Biochemist: The target is a Pvc16 family protein from Psychroserpens, possibly just one domain of it. Where does our minibinder sit?

Target: MVDKALDFISKALDTRLKNTFHSDEQHIAIGHVGSNRNETPLILSLLSIEEENVTHNVTFKRDSYNTRPTTLDDHVNLYVVLVVNKTLDYNSGLSLLSSARSCVINRPIYNHQTNSNFPENLSRLTLEVYNLSLDTQSRVWQSLGVSYLPSIVIKIRVISNTEPLITNPKSDTTQSKE

Starting binder: SMYERIKRELEEAMRRGDLAALRAIERRLDRMAGENQELGPVGVSNREILELYDIQYEYYKELAQ

The two are predicted to dock like this:
């Protein structure tokens, strides 16, 4: 789920940047901050995962008429950093970052109705710029183990209300006949 | 306003413990988020939709305790 959510958000933001800057080049890659593997101007990197499954039990108790199994709703909060990586100059990195931040603020909700390519196992993604105090920012960069680079932190709330694709091994499908 | 109307519906469904109504409101908010490009800021904004999602979320957290 986390990988699909990050992949979708990375591509959604990248599409916005391509349109804003009139460039077909990829601007965002998912990876470790400071890795030499990525040549993109921005890196999206996962900082932490916070799980919350509270809606699962409530929906099951009260929704007796719903034929879908909504009891598997998962709420997961992802904290990610979007970091300037390899740019022509400092100001161009800030411009890309500012545009990405604006996209987060202006387009904070994604679902199957906003995007036809939205991941099948997810119900909703919401984005929020997560403001850090200078002290917290220092601790984040210390834990990353690299020198500070211009960045924003984004909180992504991931909601899944579908069962895993492999919910029942040897499900009633089947026959192993040849 | 449409925001205040939906908020009242949400609060009434919460008061009754009507999970089917809460799910219907949630699906309505999902559709509105998809349609907001056409309506613009005149209707319920995406920021207001996020606030309504948060109200439902806090209610579900309380019930799970």
């Amino acid at each position: 789920m986390v990988d699909k959510a990050l992949d979708f958000i990375s591509k959604a933001l990248d599409t916005r940047l391509k349109n804003t800057f009139h460039s077909d080049e990829q601007h965002i890659a998912i990876g470790h901050v400071g890795s030499n593997r990525n040549e993109t101007p921005l890196i999206l990197s996962l900082l932490s995962i916070e799980e919350e499954n509270v809606t699962h039990n409530v929906t099951f108790k009260r929704d007796s008429y719903n034929t879908r199994p909504t009891t598997l709703d998962d709420h997961v909060n992802l904290y990610v950093v979007l970091v300037v990586n390899k740019t022509l100059d400092y100001n161009s990195g800030l411009s890309l970052l500012s545009s990405a931040r604006s996209c987060v603020i202006n387009r904070p909700i994604y679902n199957h109705q906003t995007n036809s390519n939205f991941p099948e196992n997810l119900s909703r993604l919401t984005l929020e710029v997560y403001n850090l105090s200078l002290d917290t920012q220092s601790r984040v960069w210390q834990s990353l183990g690299v020198s500070y680079l211009p960045s924003i932190v984004i909180k992504i709330r991931v909601i899944s209300n579908t069962e895993p694709l492999i919910t029942n091994p040897k499900s009633d499908t089947t026959q192993s006949k040849e | 306003s449409m925001y205040e109307r939906i908020k009242r519906e949400l609060e009434e469904a919460m008061r009754r413990g009507d999970l089917a109504a809460l799910r219907a409101i949630e699906r309505r908010l999902d559709r509105m988020a998809g349609e907001n490009q056409e309506l613009g800021p005149v209707g319920v904004s995406n920021r207001e939709i996020l606030e309504l999602y948060d109200i439902q979320y806090e209610y579900y957290k309380e019930l799970a305790q």

Structural biologist: Its second and third helices cover the target's loop from Arg107 to Asn115 and strand residues including Arg124 and Thr126, reaching across to Val54 and Val58. All structures and effects on binding here are computed, not measured.

Biochemist: What happens with G17W and L50T?

Structural biologist: The design ranks about level with the start, so neither swap stays. Binder loop position 17 has no steady contact either way. Leu50, on helix 3, packs against target Pro108, Ile109 and Thr126, whereas the smaller threonine only grazes the first two. The pose shifts, trading several contacts for a hydrogen bond from binder Gln37 to target Arg107.

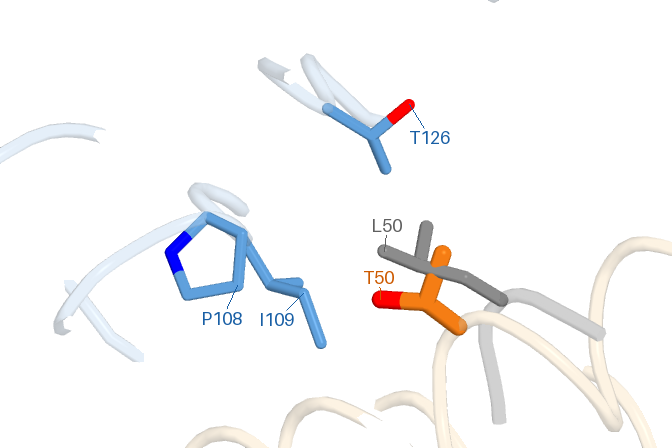
L50T near Pro108, Ile109 and Thr126, with the old side chain gray, the new one orange and target residues blue. These views use one predicted model apiece and draw its polar contacts as dashes; the description keeps to bonds found in a majority of the models.

Biochemist: And L19F with R23M, both on helix 2?

Structural biologist: Predicted binding is essentially unchanged, and the parent stays. Phe19 brushes target His56 and Asn57, where leucine made no steady contact. Neutral Met23 gives up arginine's salt bridge to target Asp73, suggesting that bridge is dispensable, unless Phe19 compensates.

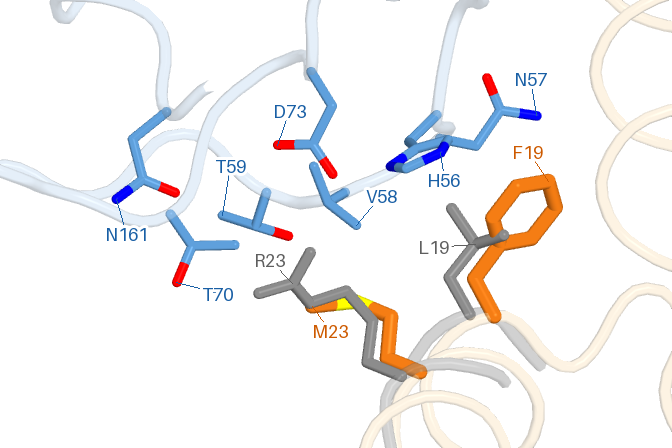
L19F and R23M with target residues including His56, Asn57 and Asp73.

Biochemist: Suppose L19F comes with N46D instead?

Structural biologist: That scores above the parent, and both swaps carry forward. Phe19 skims target Val58, while Asp46 on helix 3 lies against target Pro108 and Ile109, as asparagine did. Binder Gln37 gains a hydrogen bond to target Arg107. An acid may suit that positive neighborhood, but neither swap can be credited alone.

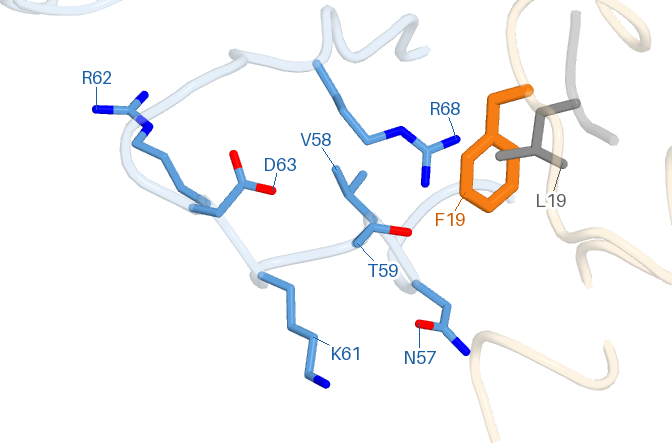
L19F with target residues including Asn57, Val58 and Thr59.

Biochemist: How about E26K and L50F?

Structural biologist: The design ranks far lower, with no reliable pose, and is dropped. Glu26 on helix 2 forms a salt bridge with target Arg124, which lysine would be expected to repel. Phenylalanine may also crowd Leu50's place against the target. Either could be responsible.

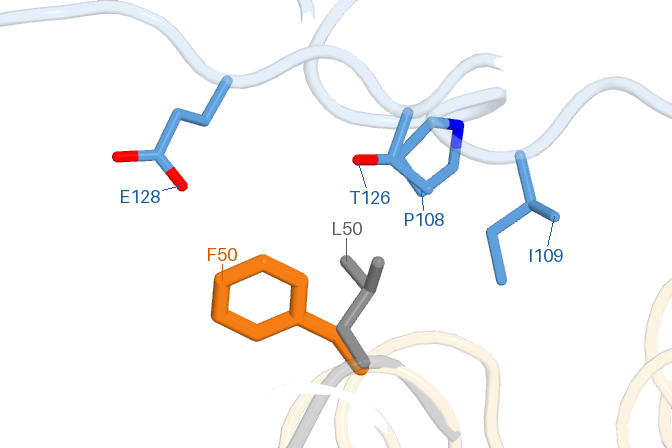
L50F laid onto the parent's pose, beside target Pro108, Ile109, Thr126 and Glu128.

Biochemist: What do M14E and L39N do?

Structural biologist: This design is predicted to bind better and becomes the parent. Both swaps make hydrophobic positions polar, on helices 1 and 2, but neither position steadily touches the target before or after. The pose shifts, and binder Tyr53 and Tyr57 lose hydrogen bonds to target Arg124 and Glu52, respectively. The contacts don't explain the gain.

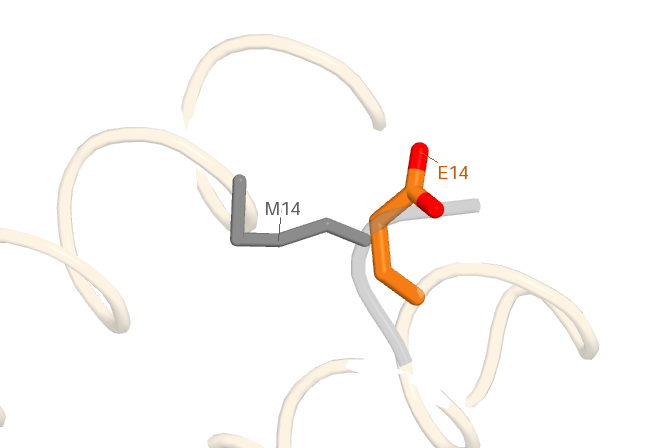
M14E, with no target residue close enough to draw.

Biochemist: Take E26Q with D30K.

Structural biologist: It scores far below the parent and is discarded, with its placement uncertain. Both helix 2 acids pair with target Arg124, and Asp30 also makes a backbone hydrogen bond with target Asn111. Neutralizing one acid and reversing the other's charge probably leaves that arginine facing an unfavorable surface.

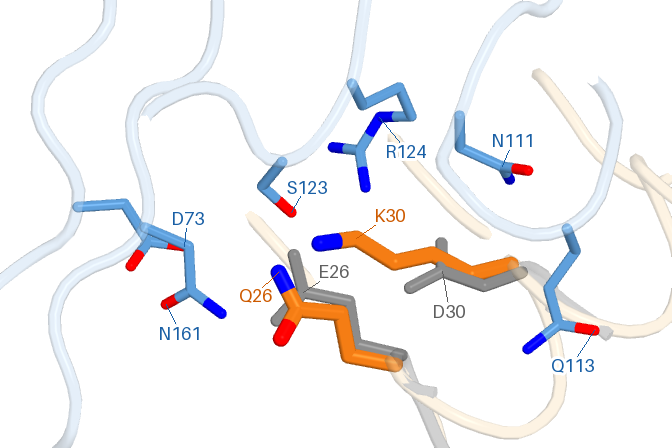
E26Q and D30K laid onto the parent's pose, near target Asp73, Asn111 and Arg124.

Biochemist: And D30Q with L50I?

Structural biologist: Predicted binding is far worse, so the parent stands. Gln30 keeps the bond with target Asn111 and packs against it, but loses the Arg124 salt bridge. Ile50 touches the same target residues as leucine, yet the pose shifts and binder Tyr53 leaves target Ile109. The lost charge, isoleucine's different branching, or both could matter.

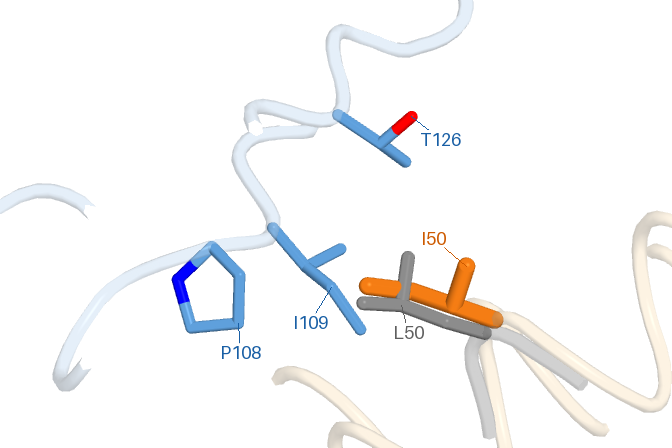
L50I against target Pro108, Ile109 and Thr126.

Biochemist: What about V42T?

Structural biologist: It ranks about the same and isn't kept. Neither side chain at this binder loop position steadily contacts the target, so trading a methyl for a hydroxyl probably changes little.

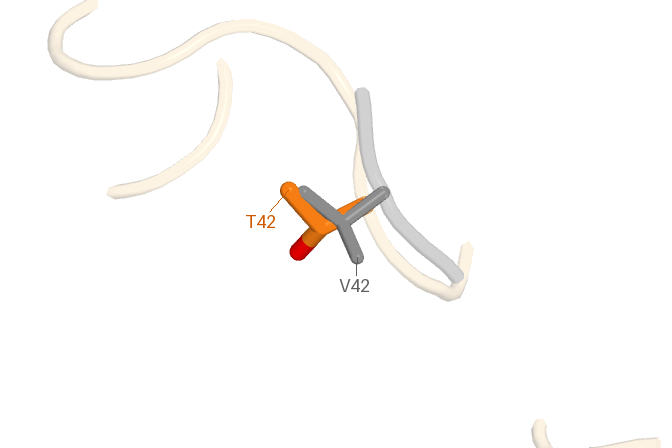
V42T, with no target residue within drawing range.

Biochemist: How do D46N and Y60E fare?

Structural biologist: They score level with the parent, which stays. Restored Asn46 packs against target Pro108 and Ile109 just as aspartate does, which casts doubt on the charge being important. Further along helix 3, Tyr60 rests on target Leu72, while glutamate hardly reaches it. That aromatic contact appears expendable in this pairing.

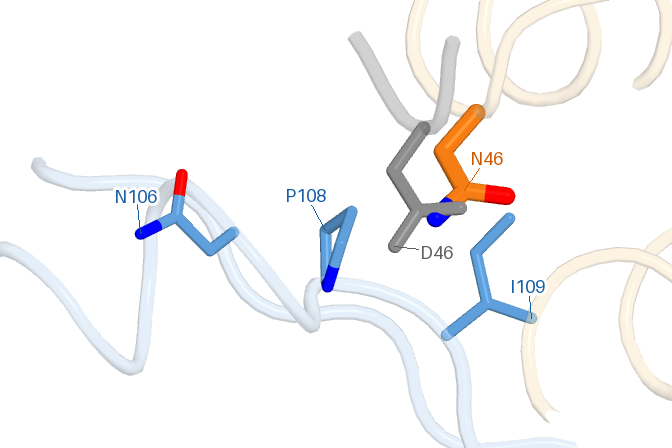
D46N beside target Asn106, Pro108 and Ile109.

Biochemist: And Q37R?

Structural biologist: It ranks higher and joins the parent. At this stage Gln37, on helix 2, packs on target Thr114 and hydrogen-bonds to its backbone. Arginine lies against target Arg107, Tyr110 and Thr114, and hydrogen-bonds to Asn115 and the backbone of Ile109. Its reach and hydrogen-bond donors apparently outweigh the like charge of Arg107. As a lone swap, it earns the credit.

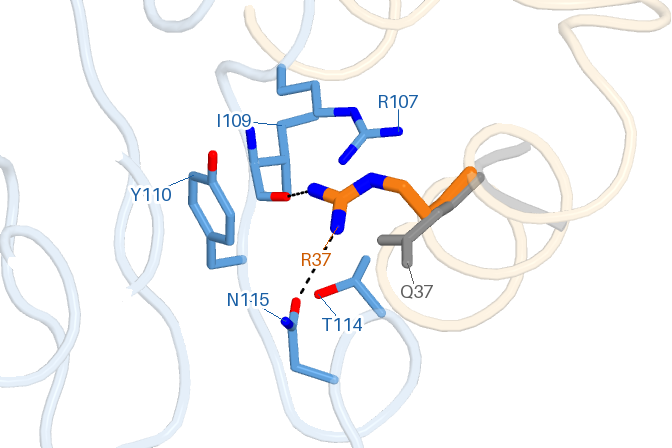
Q37R among target Arg107, Ile109, Tyr110, Thr114 and Asn115.

Biochemist: What does D30E do?

Structural biologist: The design is predicted to bind far worse and is set aside. Glutamate retains both the backbone bond with target Asn111 and the salt bridge to Arg124, so the contacts alone don't explain it. Perhaps the extra methylene fits poorly here. Charge by itself seems insufficient.

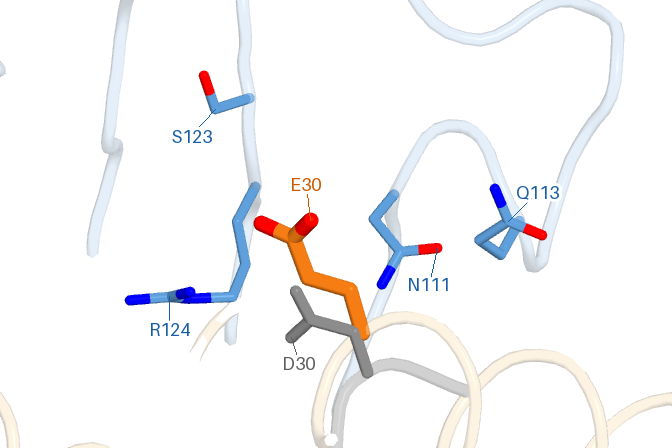
D30E near target Asn111, Gln113, Ser123 and Arg124.

Biochemist: And D46E?

Structural biologist: That scores below the parent, so aspartate stays. Glu46 touches target Pro108 but no longer Ile109, and binder Arg37 loses its packing on target Tyr110. Since aspartate and asparagine both hold the Ile109 contact, I infer that a short side chain nestles better against this loop.

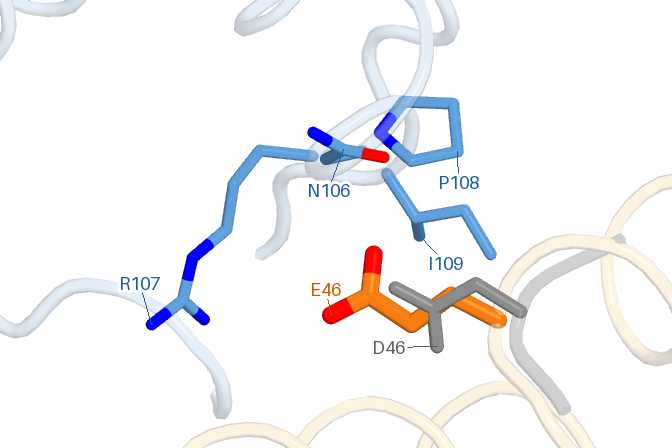
D46E beside target Asn106, Arg107, Pro108 and Ile109.

Biochemist: What comes of Y53Q with Q65L?

Structural biologist: The design ranks far lower, and neither swap is kept. Tyr53 on helix 3 spans target Ile109 and Arg124, while glutamine touches only the arginine. At the binder's tip, Leu65 loses the backbone hydrogen bond Gln65 makes with target Lys61. Losing the ring's cover of Ile109 is a plausible cause, though not an isolated one.

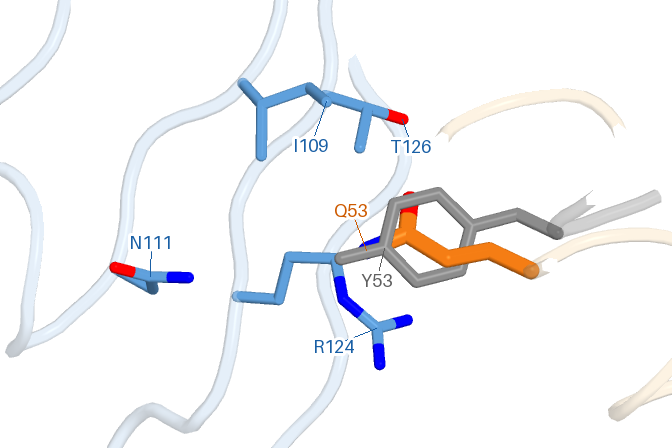
Y53Q with target Ile109, Asn111, Arg124 and Thr126.

Biochemist: How about A33F and L50F?

Structural biologist: They score far below the parent, give no trustworthy pose and are dropped. Ala33 on helix 2 and Leu50 both pack against target Ile109, and two added rings may overfill that space. Both designs containing Phe50 lack a dependable pose, but each carries another swap.

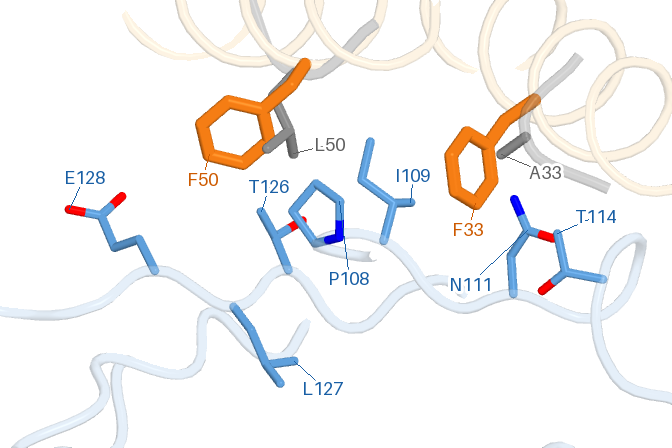
A33F and L50F with target residues including Pro108, Ile109 and Thr126.

Biochemist: And G34N with L50A?

Structural biologist: That is predicted to bind far worse, so the parent remains. On helix 2, Gly34 only skims target Gln113 and Thr114, while asparagine packs on Gln113 and hydrogen-bonds to Asn111. Ala50 keeps target Pro108 and Ile109 but loses Thr126. The pose shifts, and despite new contacts along helix 3, binder Asp30 and Arg37 lose their bonds to target Asn111 and Ile109. Threonine at 50 also lost Thr126 without a net penalty, so that loss alone is an unconvincing explanation.

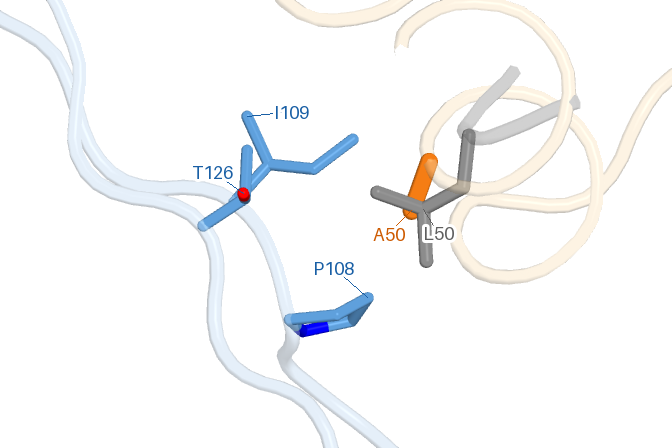
L50A facing target Pro108, Ile109 and Thr126.

Biochemist: What about F19I and D30S?

Structural biologist: The design ranks lower and isn't adopted. Binder position 19 has no steady contact with either side chain. Ser30 keeps the backbone bond with target Asn111 but loses the Arg124 salt bridge, the likelier cause. The drop is milder than in designs with longer residues at 30, consistent with size mattering alongside charge.

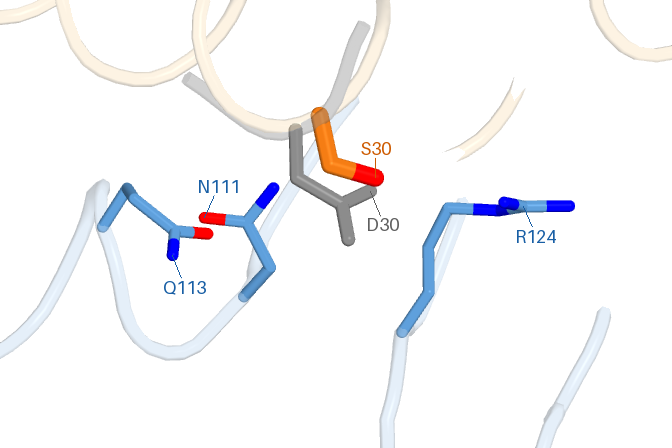
D30S near target Asn111, Gln113 and Arg124.

Biochemist: And Y53I with K61F, both on helix 3?

Structural biologist: It scores far below the parent and is discarded. Ile53 still touches target Ile109 and Arg124, and binder Phe61 packs on target Val54 as lysine did. However, the pose shifts, with binder Asp30 gaining contact with target Asn111 and Asp46 losing Ile109. Isoleucine may not reproduce tyrosine's flat surface, though Phe61 could share the blame.

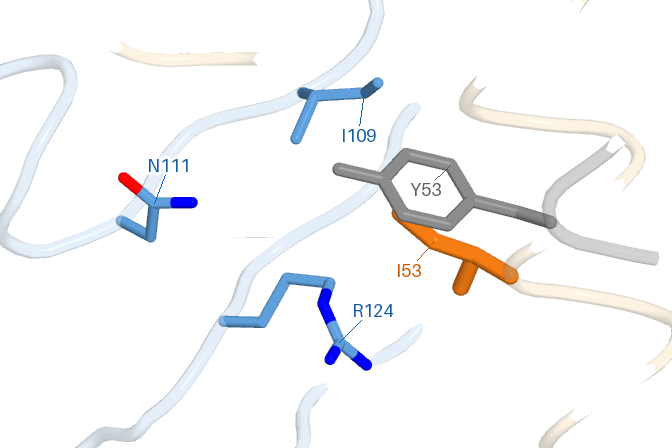
Y53I against target Ile109, Asn111 and Arg124.

Biochemist: Which design comes out best overall?

Structural biologist: The one carrying M14E, L19F, Q37R, L39N and N46D. It ranks far higher than the start, with a confidently predicted interface.

Final binder: SMYERIKRELEEAERRGDFAALRAIERRLDRMAGENRENGPVGVSDREILELYDIQYEYYKELAQ

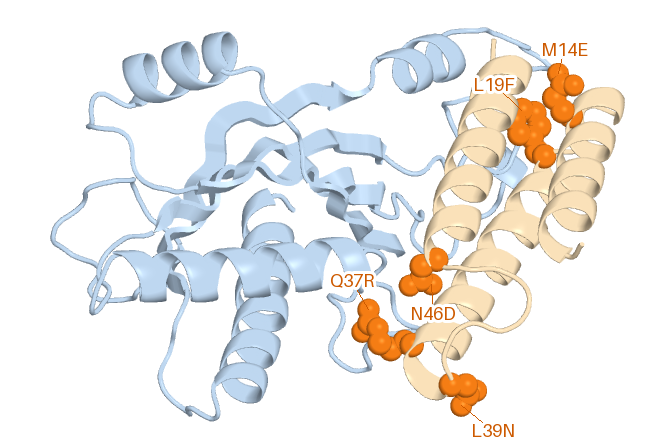
The final complex, with the target pale blue, the binder pale orange and side chains that differ from the start as orange spheres.

Biochemist: So what does this target want from a binder?

Structural biologist: The predictions favor close packing around target Ile109, supplied by small Ala33, short polar Asp46, aliphatic Ile49 and Leu50, and aromatic Tyr53. They favor acids facing target Arg124: Glu26 and especially Asp30, where even glutamate fares poorly. Arg37, reaching along the target loop with hydrogen-bond donors, is the one gain traced to a single swap.

They argue against lengthening binder positions 30 or 46. Less certainly, because those swaps came in pairs, they disfavor positive charge at 26 or 30, bulky rings at 33 or 50, and replacing Tyr53. Binder Arg23, Val42 and Tyr60 look more tolerant. The modelled interface depends on side-chain length and shape, so keeping the same contact partners is not enough.